# Interface changes in a minibinder against an actinomycete thioredoxin

An arginine on the C-terminal helix of this actinomycete thioredoxin adds a positive charge to a site built largely from nonpolar side chains. In the starting design, a 92-residue minibinder, it pairs with an aspartate. All structures and binding outcomes here come from computation, and none is measured experimentally.

Target sequence: MATTELTADTIQKTITENDIVLVDFWADWCGPCKRFGPIFEQSSESHPDVVHAKVDTEAEQQLAAELQITSIPTLMAFREGILVFNQAGALPAPALEQVVDAVKALDMDDVRAQIAAAGAAQS

Starting binder sequence: QLNAAVMGILDRLYGSPNGTMARFVARLLAHVIAKDYAEARGLELSEEEFERLVDEVAREAREELRRRGRRRSARAFIQLVYRFLREYFRRQ

Co-folded model of the target and the binder:
Amino acid sequence: MATTELTADTIQKTITENDIVLVDFWADWCGPCKRFGPIFEQSSESHPDVVHAKVDTEAEQQLAAELQITSIPTLMAFREGILVFNQAGALPAPALEQVVDAVKALDMDDVRAQIAAAGAAQS
Amino acid sequence: QLNAAVMGILDRLYGSPNGTMARFVARLLAHVIAKDYAEARGLELSEEEFERLVDEVAREAREELRRRGRRRSARAFIQLVYRFLREYFRRQ
């Protein structure tokens, strides 16, 4: 699956409606982003079961600020609507593959149980 | 170990150093919690009612967390979301 562009208006729906979403925050002026872009695109072809999305931080400055994006590229991963990975820096292809594998291997029942346990604590 | 790392990431993002939590990030987490909460209790809401509930709970939890004047955390936000969900459904 090819990568898709997201905006502030579309990002929440994409994250809530898909099991695994990776988001590459980038800009045209960013040299390391140009190196990471092809790696991210190749990953999208190798993992059609994972949504690979891109946010242009120049076009979406408010969204980037709200997410505290201070360095690009930044990669975020969401699984079942939960942010499970957040790292700045251009990843080489083997590292990106490890991220995808780790996200797929998460025990999401346990993650959700941990969230529920936090909510059960006396307020 | 992986679950501990996830909670650490959530605390950093949802507990902004400048005292604000991004509106859409808070809503996204509230959406997950509200869906699980309703399913576990067999509560049925129309899509419109559910979206309104999520918006209200996320907003109220963010406002209460800000009002407390403490460093925000995902754990504190989660507790508030559950509190407001319990209060909402108790009134039904």

Binder helix 1 lies along the target strand containing L83 and F85. Helix 2 runs from target I11, Q12 and L67, past F78 and I82, to the arginine, R112. Helix 4 meets target I115 through G119. Each design is made from the best so far, called the incumbent, and is compared with it. Changes always refer to binder residues.

## Contacts around the target's C-terminal helix

M7R, in helix 1, leaves predicted binding essentially unchanged. The methionine only grazes target Q114, whereas the arginine hydrogen-bonds to it. Small contacts form elsewhere, but the backbone of binder L13 loses its hydrogen bond to target Q68. The starting design remains the incumbent.

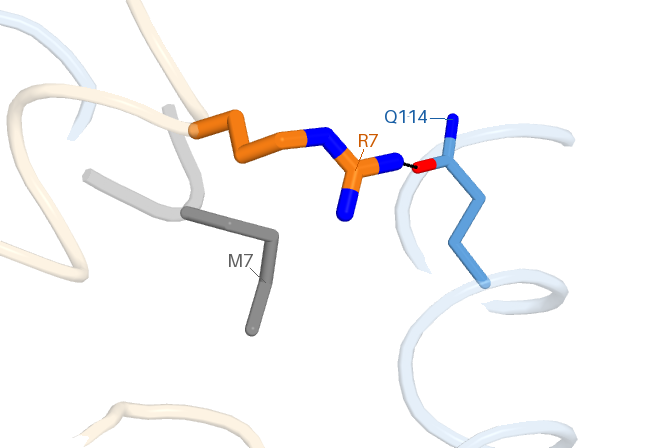
M7R beside target Q114, with the old side chain in gray, the new one in orange and target residues in blue, as in all close-ups. These views use one predicted model apiece and draw its polar contacts as dashes; the text goes by what most predictions agree on, which may be fewer bonds.

I33Y, in helix 2, greatly reduces predicted binding and is discarded. The isoleucine rests against target I115, while the tyrosine variant cannot be placed reliably on the target. A long aromatic side chain with a hydroxyl probably does not fit this nonpolar junction.

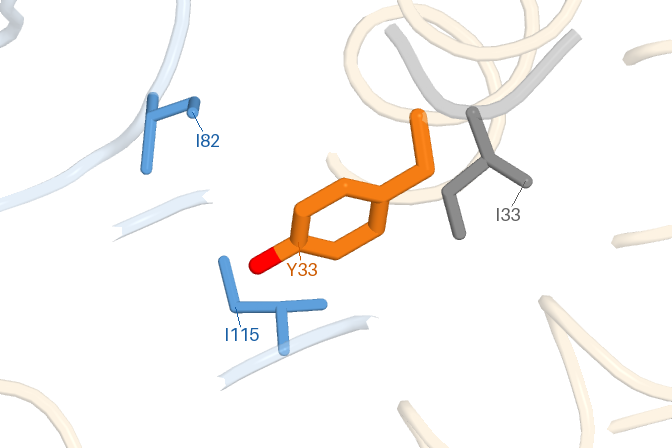
I33Y with target I82 and I115.

L2N/I78L ranks level with the incumbent and is not retained. In the N-terminal loop, asparagine touches target L106 just as leucine does. In helix 4, the new leucine keeps the isoleucine's contact with target I115 but not with A118, a loss the design as a whole tolerates.

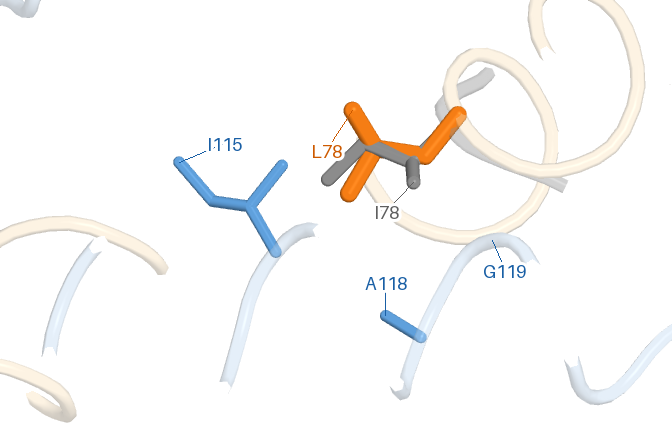
I78L with target I115, A118 and G119.

With L10W, in helix 1, predicted affinity stays about the same, so the leucine remains. It makes only marginal contact with target L83, whereas the tryptophan reaches target I82 and I115 and hydrogen-bonds to the L83 backbone. Binder L13 again loses its bond to target Q68, which may offset the gain.

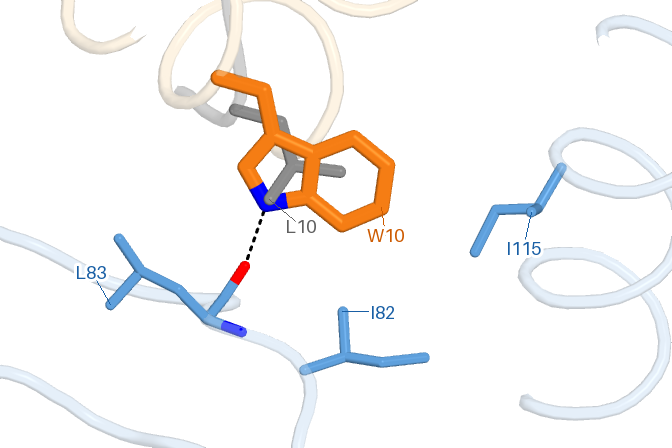
L10W with target I82, L83 and I115.

V32Y, in helix 2, is predicted to destabilize the complex and is rejected. The valine sits against target G81 and I82. The tyrosine keeps I82, adds target E80 and I115 and hydrogen-bonds to R112, but leaves G81. At target Q68, a bond from binder S16 replaces the one from L13. The longer reach brings no benefit, perhaps because the turn at G81 suits a compact partner.

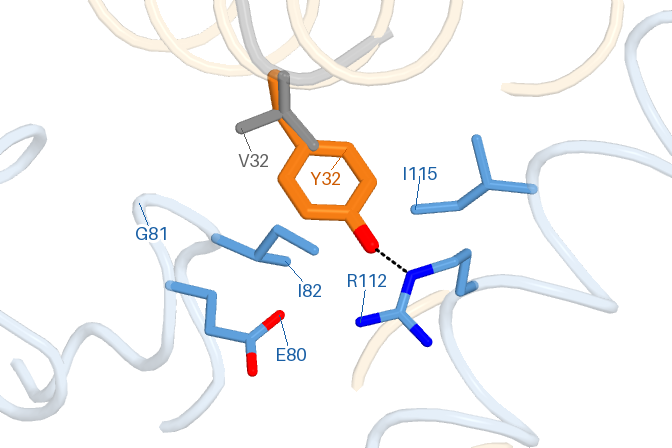
V32Y with target E80, G81, I82, R112 and I115.

## Helix 2 and the flanking contacts

F24L improves predicted binding and becomes the incumbent. At the start of helix 2, leucine touches the same target residues as phenylalanine: I11, Q12 and L67. The binder's N-terminus meanwhile rearranges, with L2, N3 and V6 engaging target Q114 and giving up interactions with target L106, D110 and V84. The local contacts do not explain the gain, although a nonaromatic side chain may let the helix seat more comfortably.

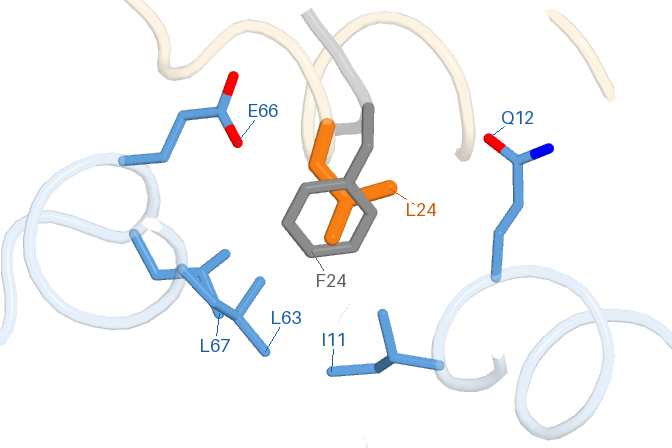
F24L with target I11, Q12, L63, E66 and L67.

M7F has no appreciable effect on predicted binding and is set aside. In the new incumbent, the methionine lies against target I115, while the phenylalanine meets target Q114 and A118 instead. Binder L10 loses touch with I115, and the L2 backbone loses its hydrogen bond to Q114. Given the similar result with arginine, position 7 appears permissive.

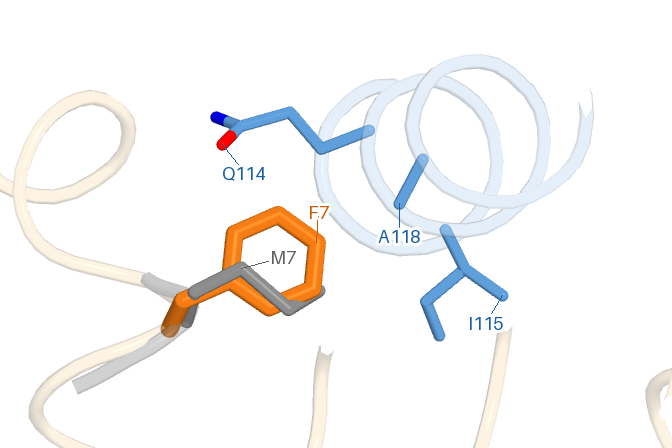
M7F with target Q114, I115 and A118.

S16H, in the loop after helix 1, also ranks alongside the incumbent without replacing it. The serine hydrogen-bonds to target Q68, whereas the histidine simply leans against it. Neither this bond nor the one from binder L2 to target Q114, which also disappears, seems essential.

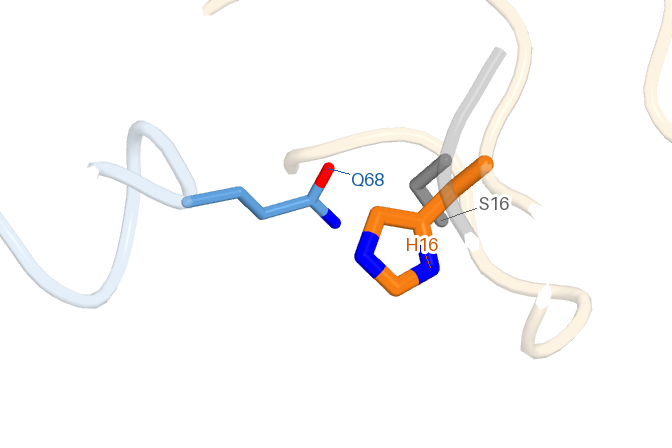
S16H beside target Q68.

L28Y, in helix 2, leaves predicted affinity where it is, and the leucine is kept. Both side chains contact target Q12, I15 and F78. With tyrosine, binder R23 and L24 form backbone hydrogen bonds with target E66, while L24 parts from target Q12 and L2 loses its bond to Q114. This patch apparently has room for a ring but does not reward it.

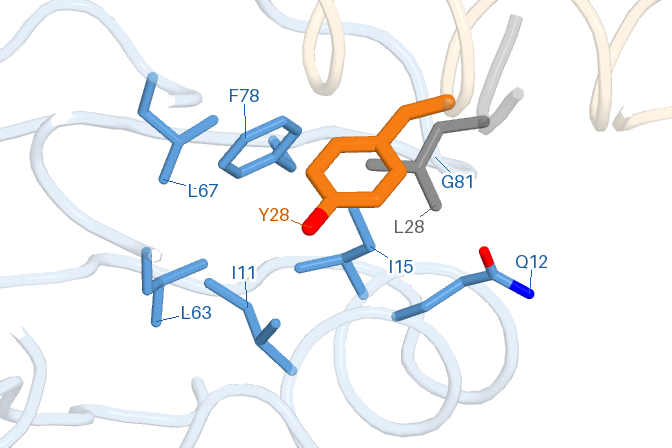
L28Y with target I11, Q12, I15, L67 and F78.

Q79L/Y82F, in helix 4, lowers predicted affinity and is dropped. The glutamine brushes the target's C-terminal tail, while the leucine settles against target G119, A121 and S123. Phenylalanine preserves the tyrosine's contacts with target A116 and G119. At the binder's N-terminus, L2 and N3 release target Q114, and M7 releases I115. Removing polar groups from a probably exposed edge may be costly, but the two changes cannot be separated.

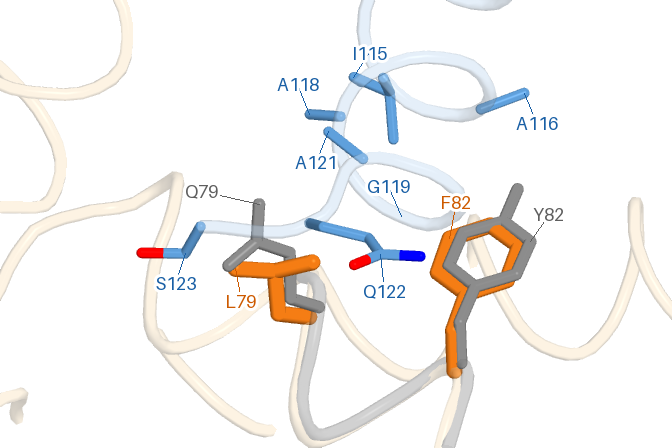
Q79L/Y82F with target A116, G119, A121 and S123.

Under L24M, predicted binding is about unchanged and the incumbent stands. The methionine keeps target L67 but lacks the leucine's contacts with I11 and Q12. Binder L2 and N3 leave target Q114, with N3 moving to D110. Leucine and methionine thus perform similarly, consistent with a preference for a nonaromatic hydrophobic side chain here.

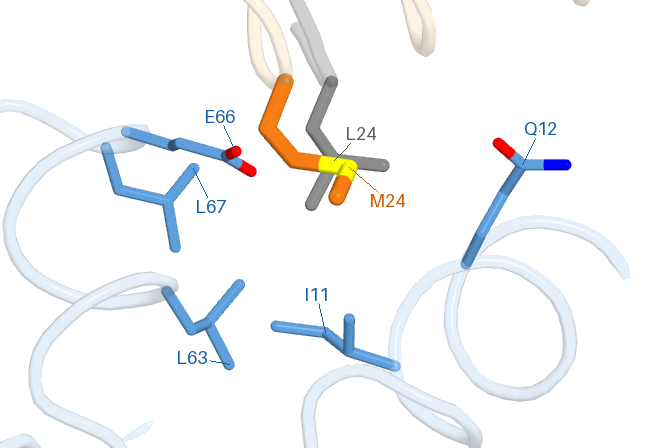
L24M with target I11, Q12, L63, E66 and L67.

## The loops and the central strand

A22T, in the loop before helix 2, makes no real difference to predicted affinity and is not adopted. The larger threonine firms up the alanine's faint contacts with target E66, L67 and Q68. Binder L2 and M7, however, lose their respective interactions with target Q114 and I115.

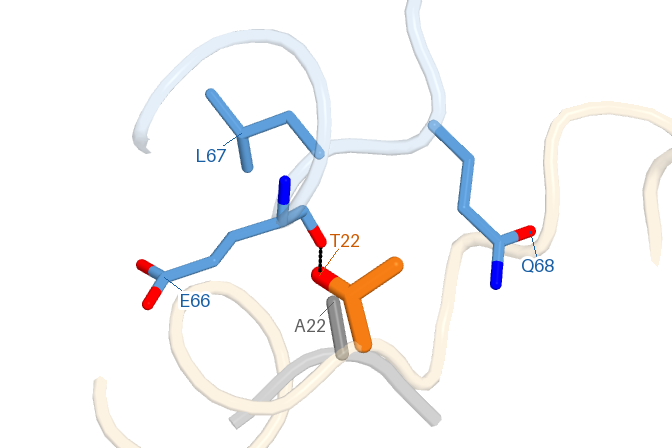
A22T with target E66, L67 and Q68.

N3L, in the N-terminal loop, reduces predicted binding, so the asparagine stays. It lies against target Q114 and hydrogen-bonds to it through its own backbone, whereas the leucine finds no lasting partner. Binder L2 and V6 also lose Q114 and M7 loses target I115, although L10 gains target L83. Asparagine often caps the start of a helix, so its removal may unsettle this whole segment.

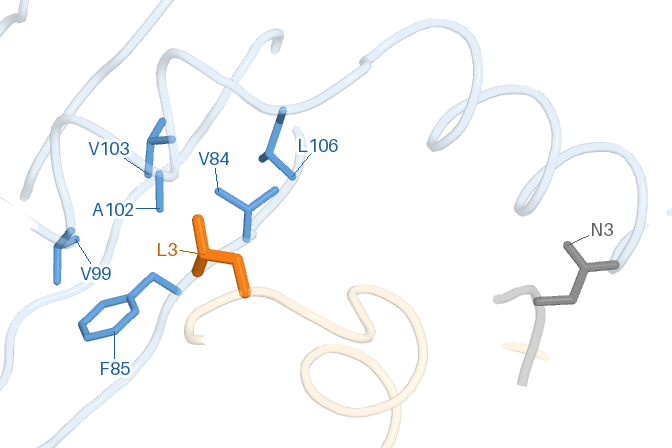
N3L, with the old binder laid onto the new pose, near target V84, F85, V99, A102, V103 and L106.

V25H/R66K ranks higher and takes over as the incumbent. In helix 2, the valine scarcely reaches target L67, while the histidine contacts target L67, M76, F78 and L83. Its ring plausibly fills space over this hydrophobic patch. Position 66, in helix 3, stays clear of the target as either arginine or lysine, and binder M7 loses target I115. The histidine is the likelier source of the gain, but neither change is tested alone.

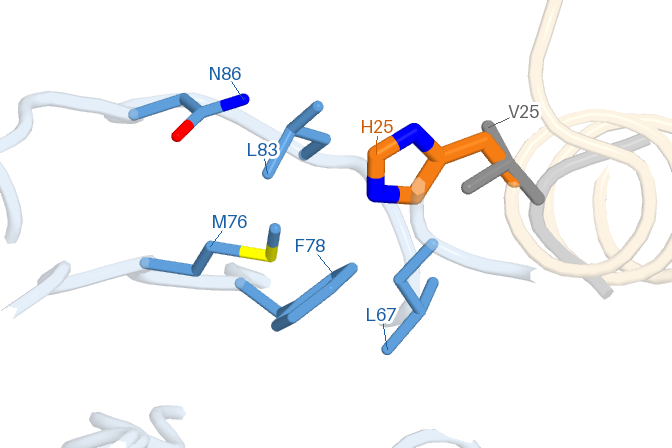
V25H with target L67, M76, F78, L83 and N86.

R27T, in helix 2, leaves predicted binding unchanged and is not carried forward. The arginine lies along target Q12 and hydrogen-bonds to it, whereas the short threonine hardly reaches it. Binder Q79 gains a bond to the backbone of target A118. The arginine's interaction appears dispensable, as polar contacts at an interface rim often are.

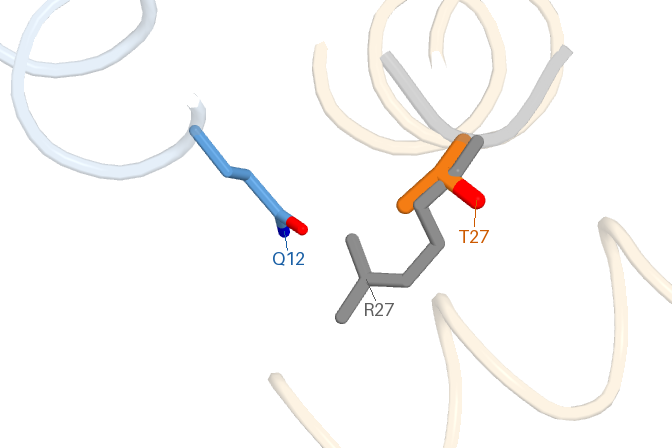
R27T beside target Q12.

T20H, in the loop between helices 1 and 2, ranks about the same, and the threonine is retained. Both residues hydrogen-bond to target Q68 through their backbone, which probably explains why the side chain matters little. A new contact between binder R86 and target S123 brings no evident advantage.

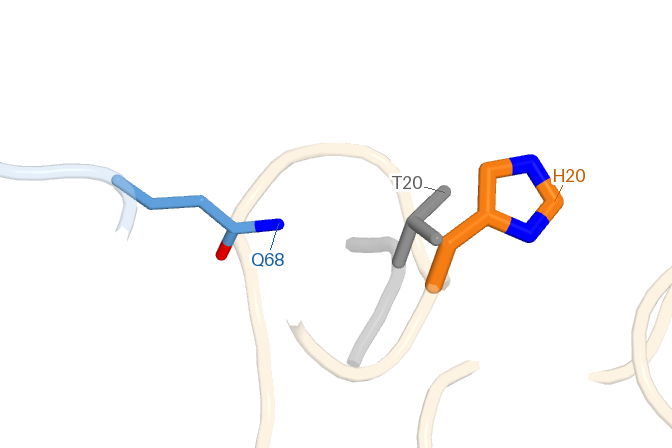
T20H beside target Q68.

## The end of helix 1 and the face of helix 2

G15F, just after helix 1, is predicted to stabilize the complex and becomes the incumbent. Neither glycine nor phenylalanine makes a persistent contact with the target. Elsewhere, binder M7 regains target I115 and Q79 hydrogen-bonds to the backbone of target A118. The effect appears indirect: replacing a flexible glycine may stiffen the loop or improve the binder's own packing.

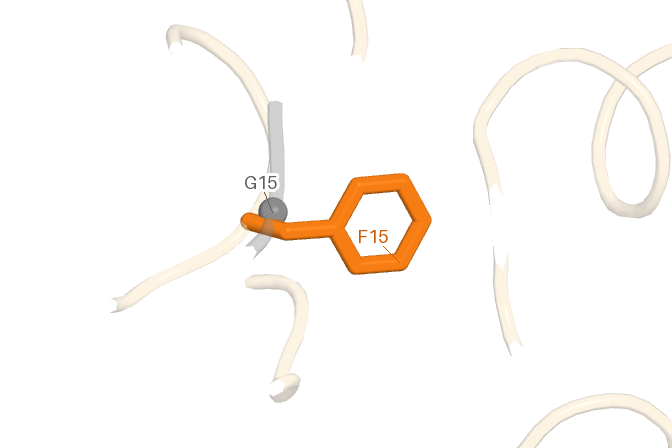
G15F, with no target residue close enough to be drawn.

L28R/I33R sharply lowers predicted affinity and is discarded. The leucine covers target Q12, I15 and F78, and the isoleucine meets target I115. With both arginines present, no dependable bound arrangement emerges. Placing charges against these largely nonpolar surfaces, close to target R112 in the case of position 33, is probably unfavorable. The share of each change is unknown, although position 33 also rejects tyrosine.

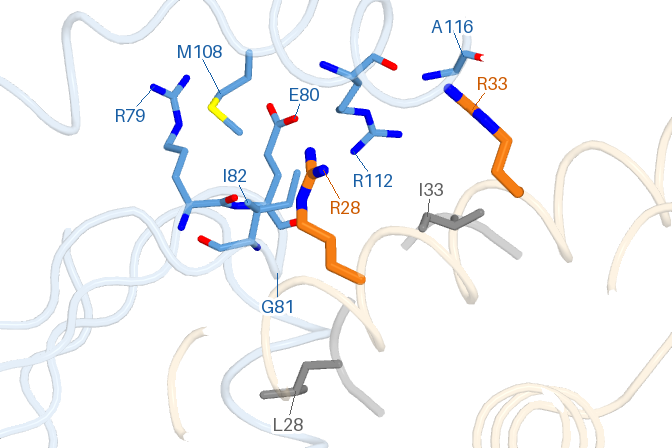
L28R/I33R laid onto the earlier design's pose, near target R79, E80, G81, I82, M108, R112 and A116.

Y14E/L24M ranks far lower, leaving the incumbent in place. At the end of helix 1, the tyrosine rests on target L83 and hydrogen-bonds to its backbone, while the glutamate does neither. Neighboring binder L13 also loses target V84, F85 and N86. The methionine retains the leucine's contacts with target Q12 and L67 but not I11. Because L24M alone is neutral in an earlier incumbent, the loss of the tyrosine is the more probable cause.

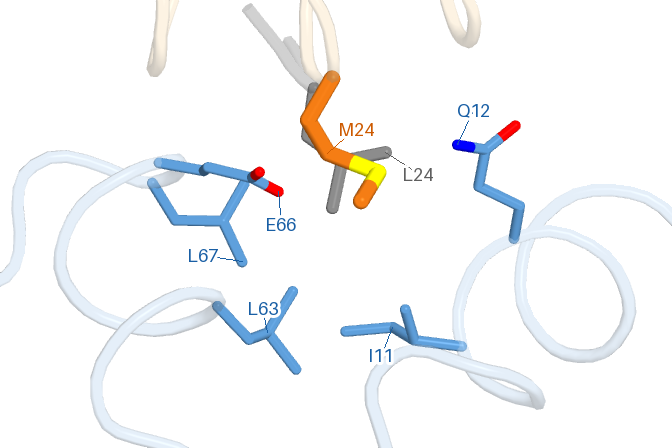
L24M with target I11, Q12, L63, E66 and L67.

## The overall interface

The best design carries G15F/F24L/V25H/R66K. It ranks far higher than the starting design, and its interface is predicted with confidence.

Final binder sequence: QLNAAVMGILDRLYFSPNGTMARLHARLLAHVIAKDYAEARGLELSEEEFERLVDEVAREAREELKRRGRRRSARAFIQLVYRFLREYFRRQ

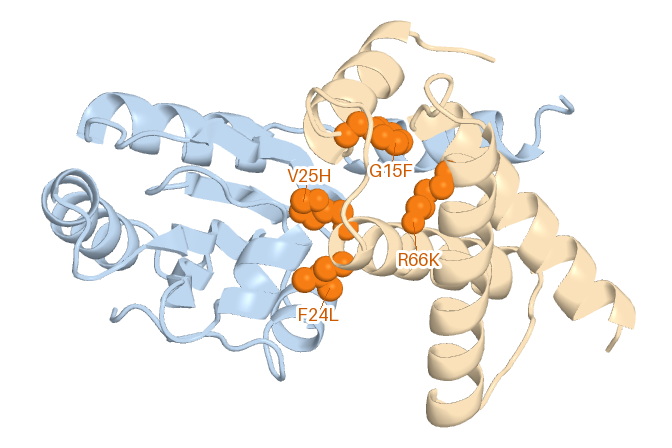
The final complex, with the target in pale blue, the binder in pale orange and side chains that differ from the start as orange spheres.

The predictions favor a binder whose helix 2 closely fits the target's hydrophobic surface. Position 24 does better with leucine or methionine than with phenylalanine beside target L67. Histidine at 25, introduced together with K66, reaches target L67, M76 and L83. Position 28 accepts leucine or tyrosine over target I15 and F78. Compact aliphatic side chains suit position 32, at target G81 and I82, and position 33, at target I115. Binder D36 supplies the salt bridge to target R112, although its contribution is untested.

Around this core, the predictions favor keeping L13 and Y14 along the target's L83 strand, phenylalanine over glycine at 15, asparagine at 3 near target Q114, and the Q79/Y82 pair against the target's C-terminal helix. They disfavor tyrosine at 32 or 33, paired arginines at 28 and 33, leucine at 3 and, probably, glutamate at 14. Extra hydrogen bonds or bulk at positions 7, 10, 16, 20 and 22 bring no predicted gain.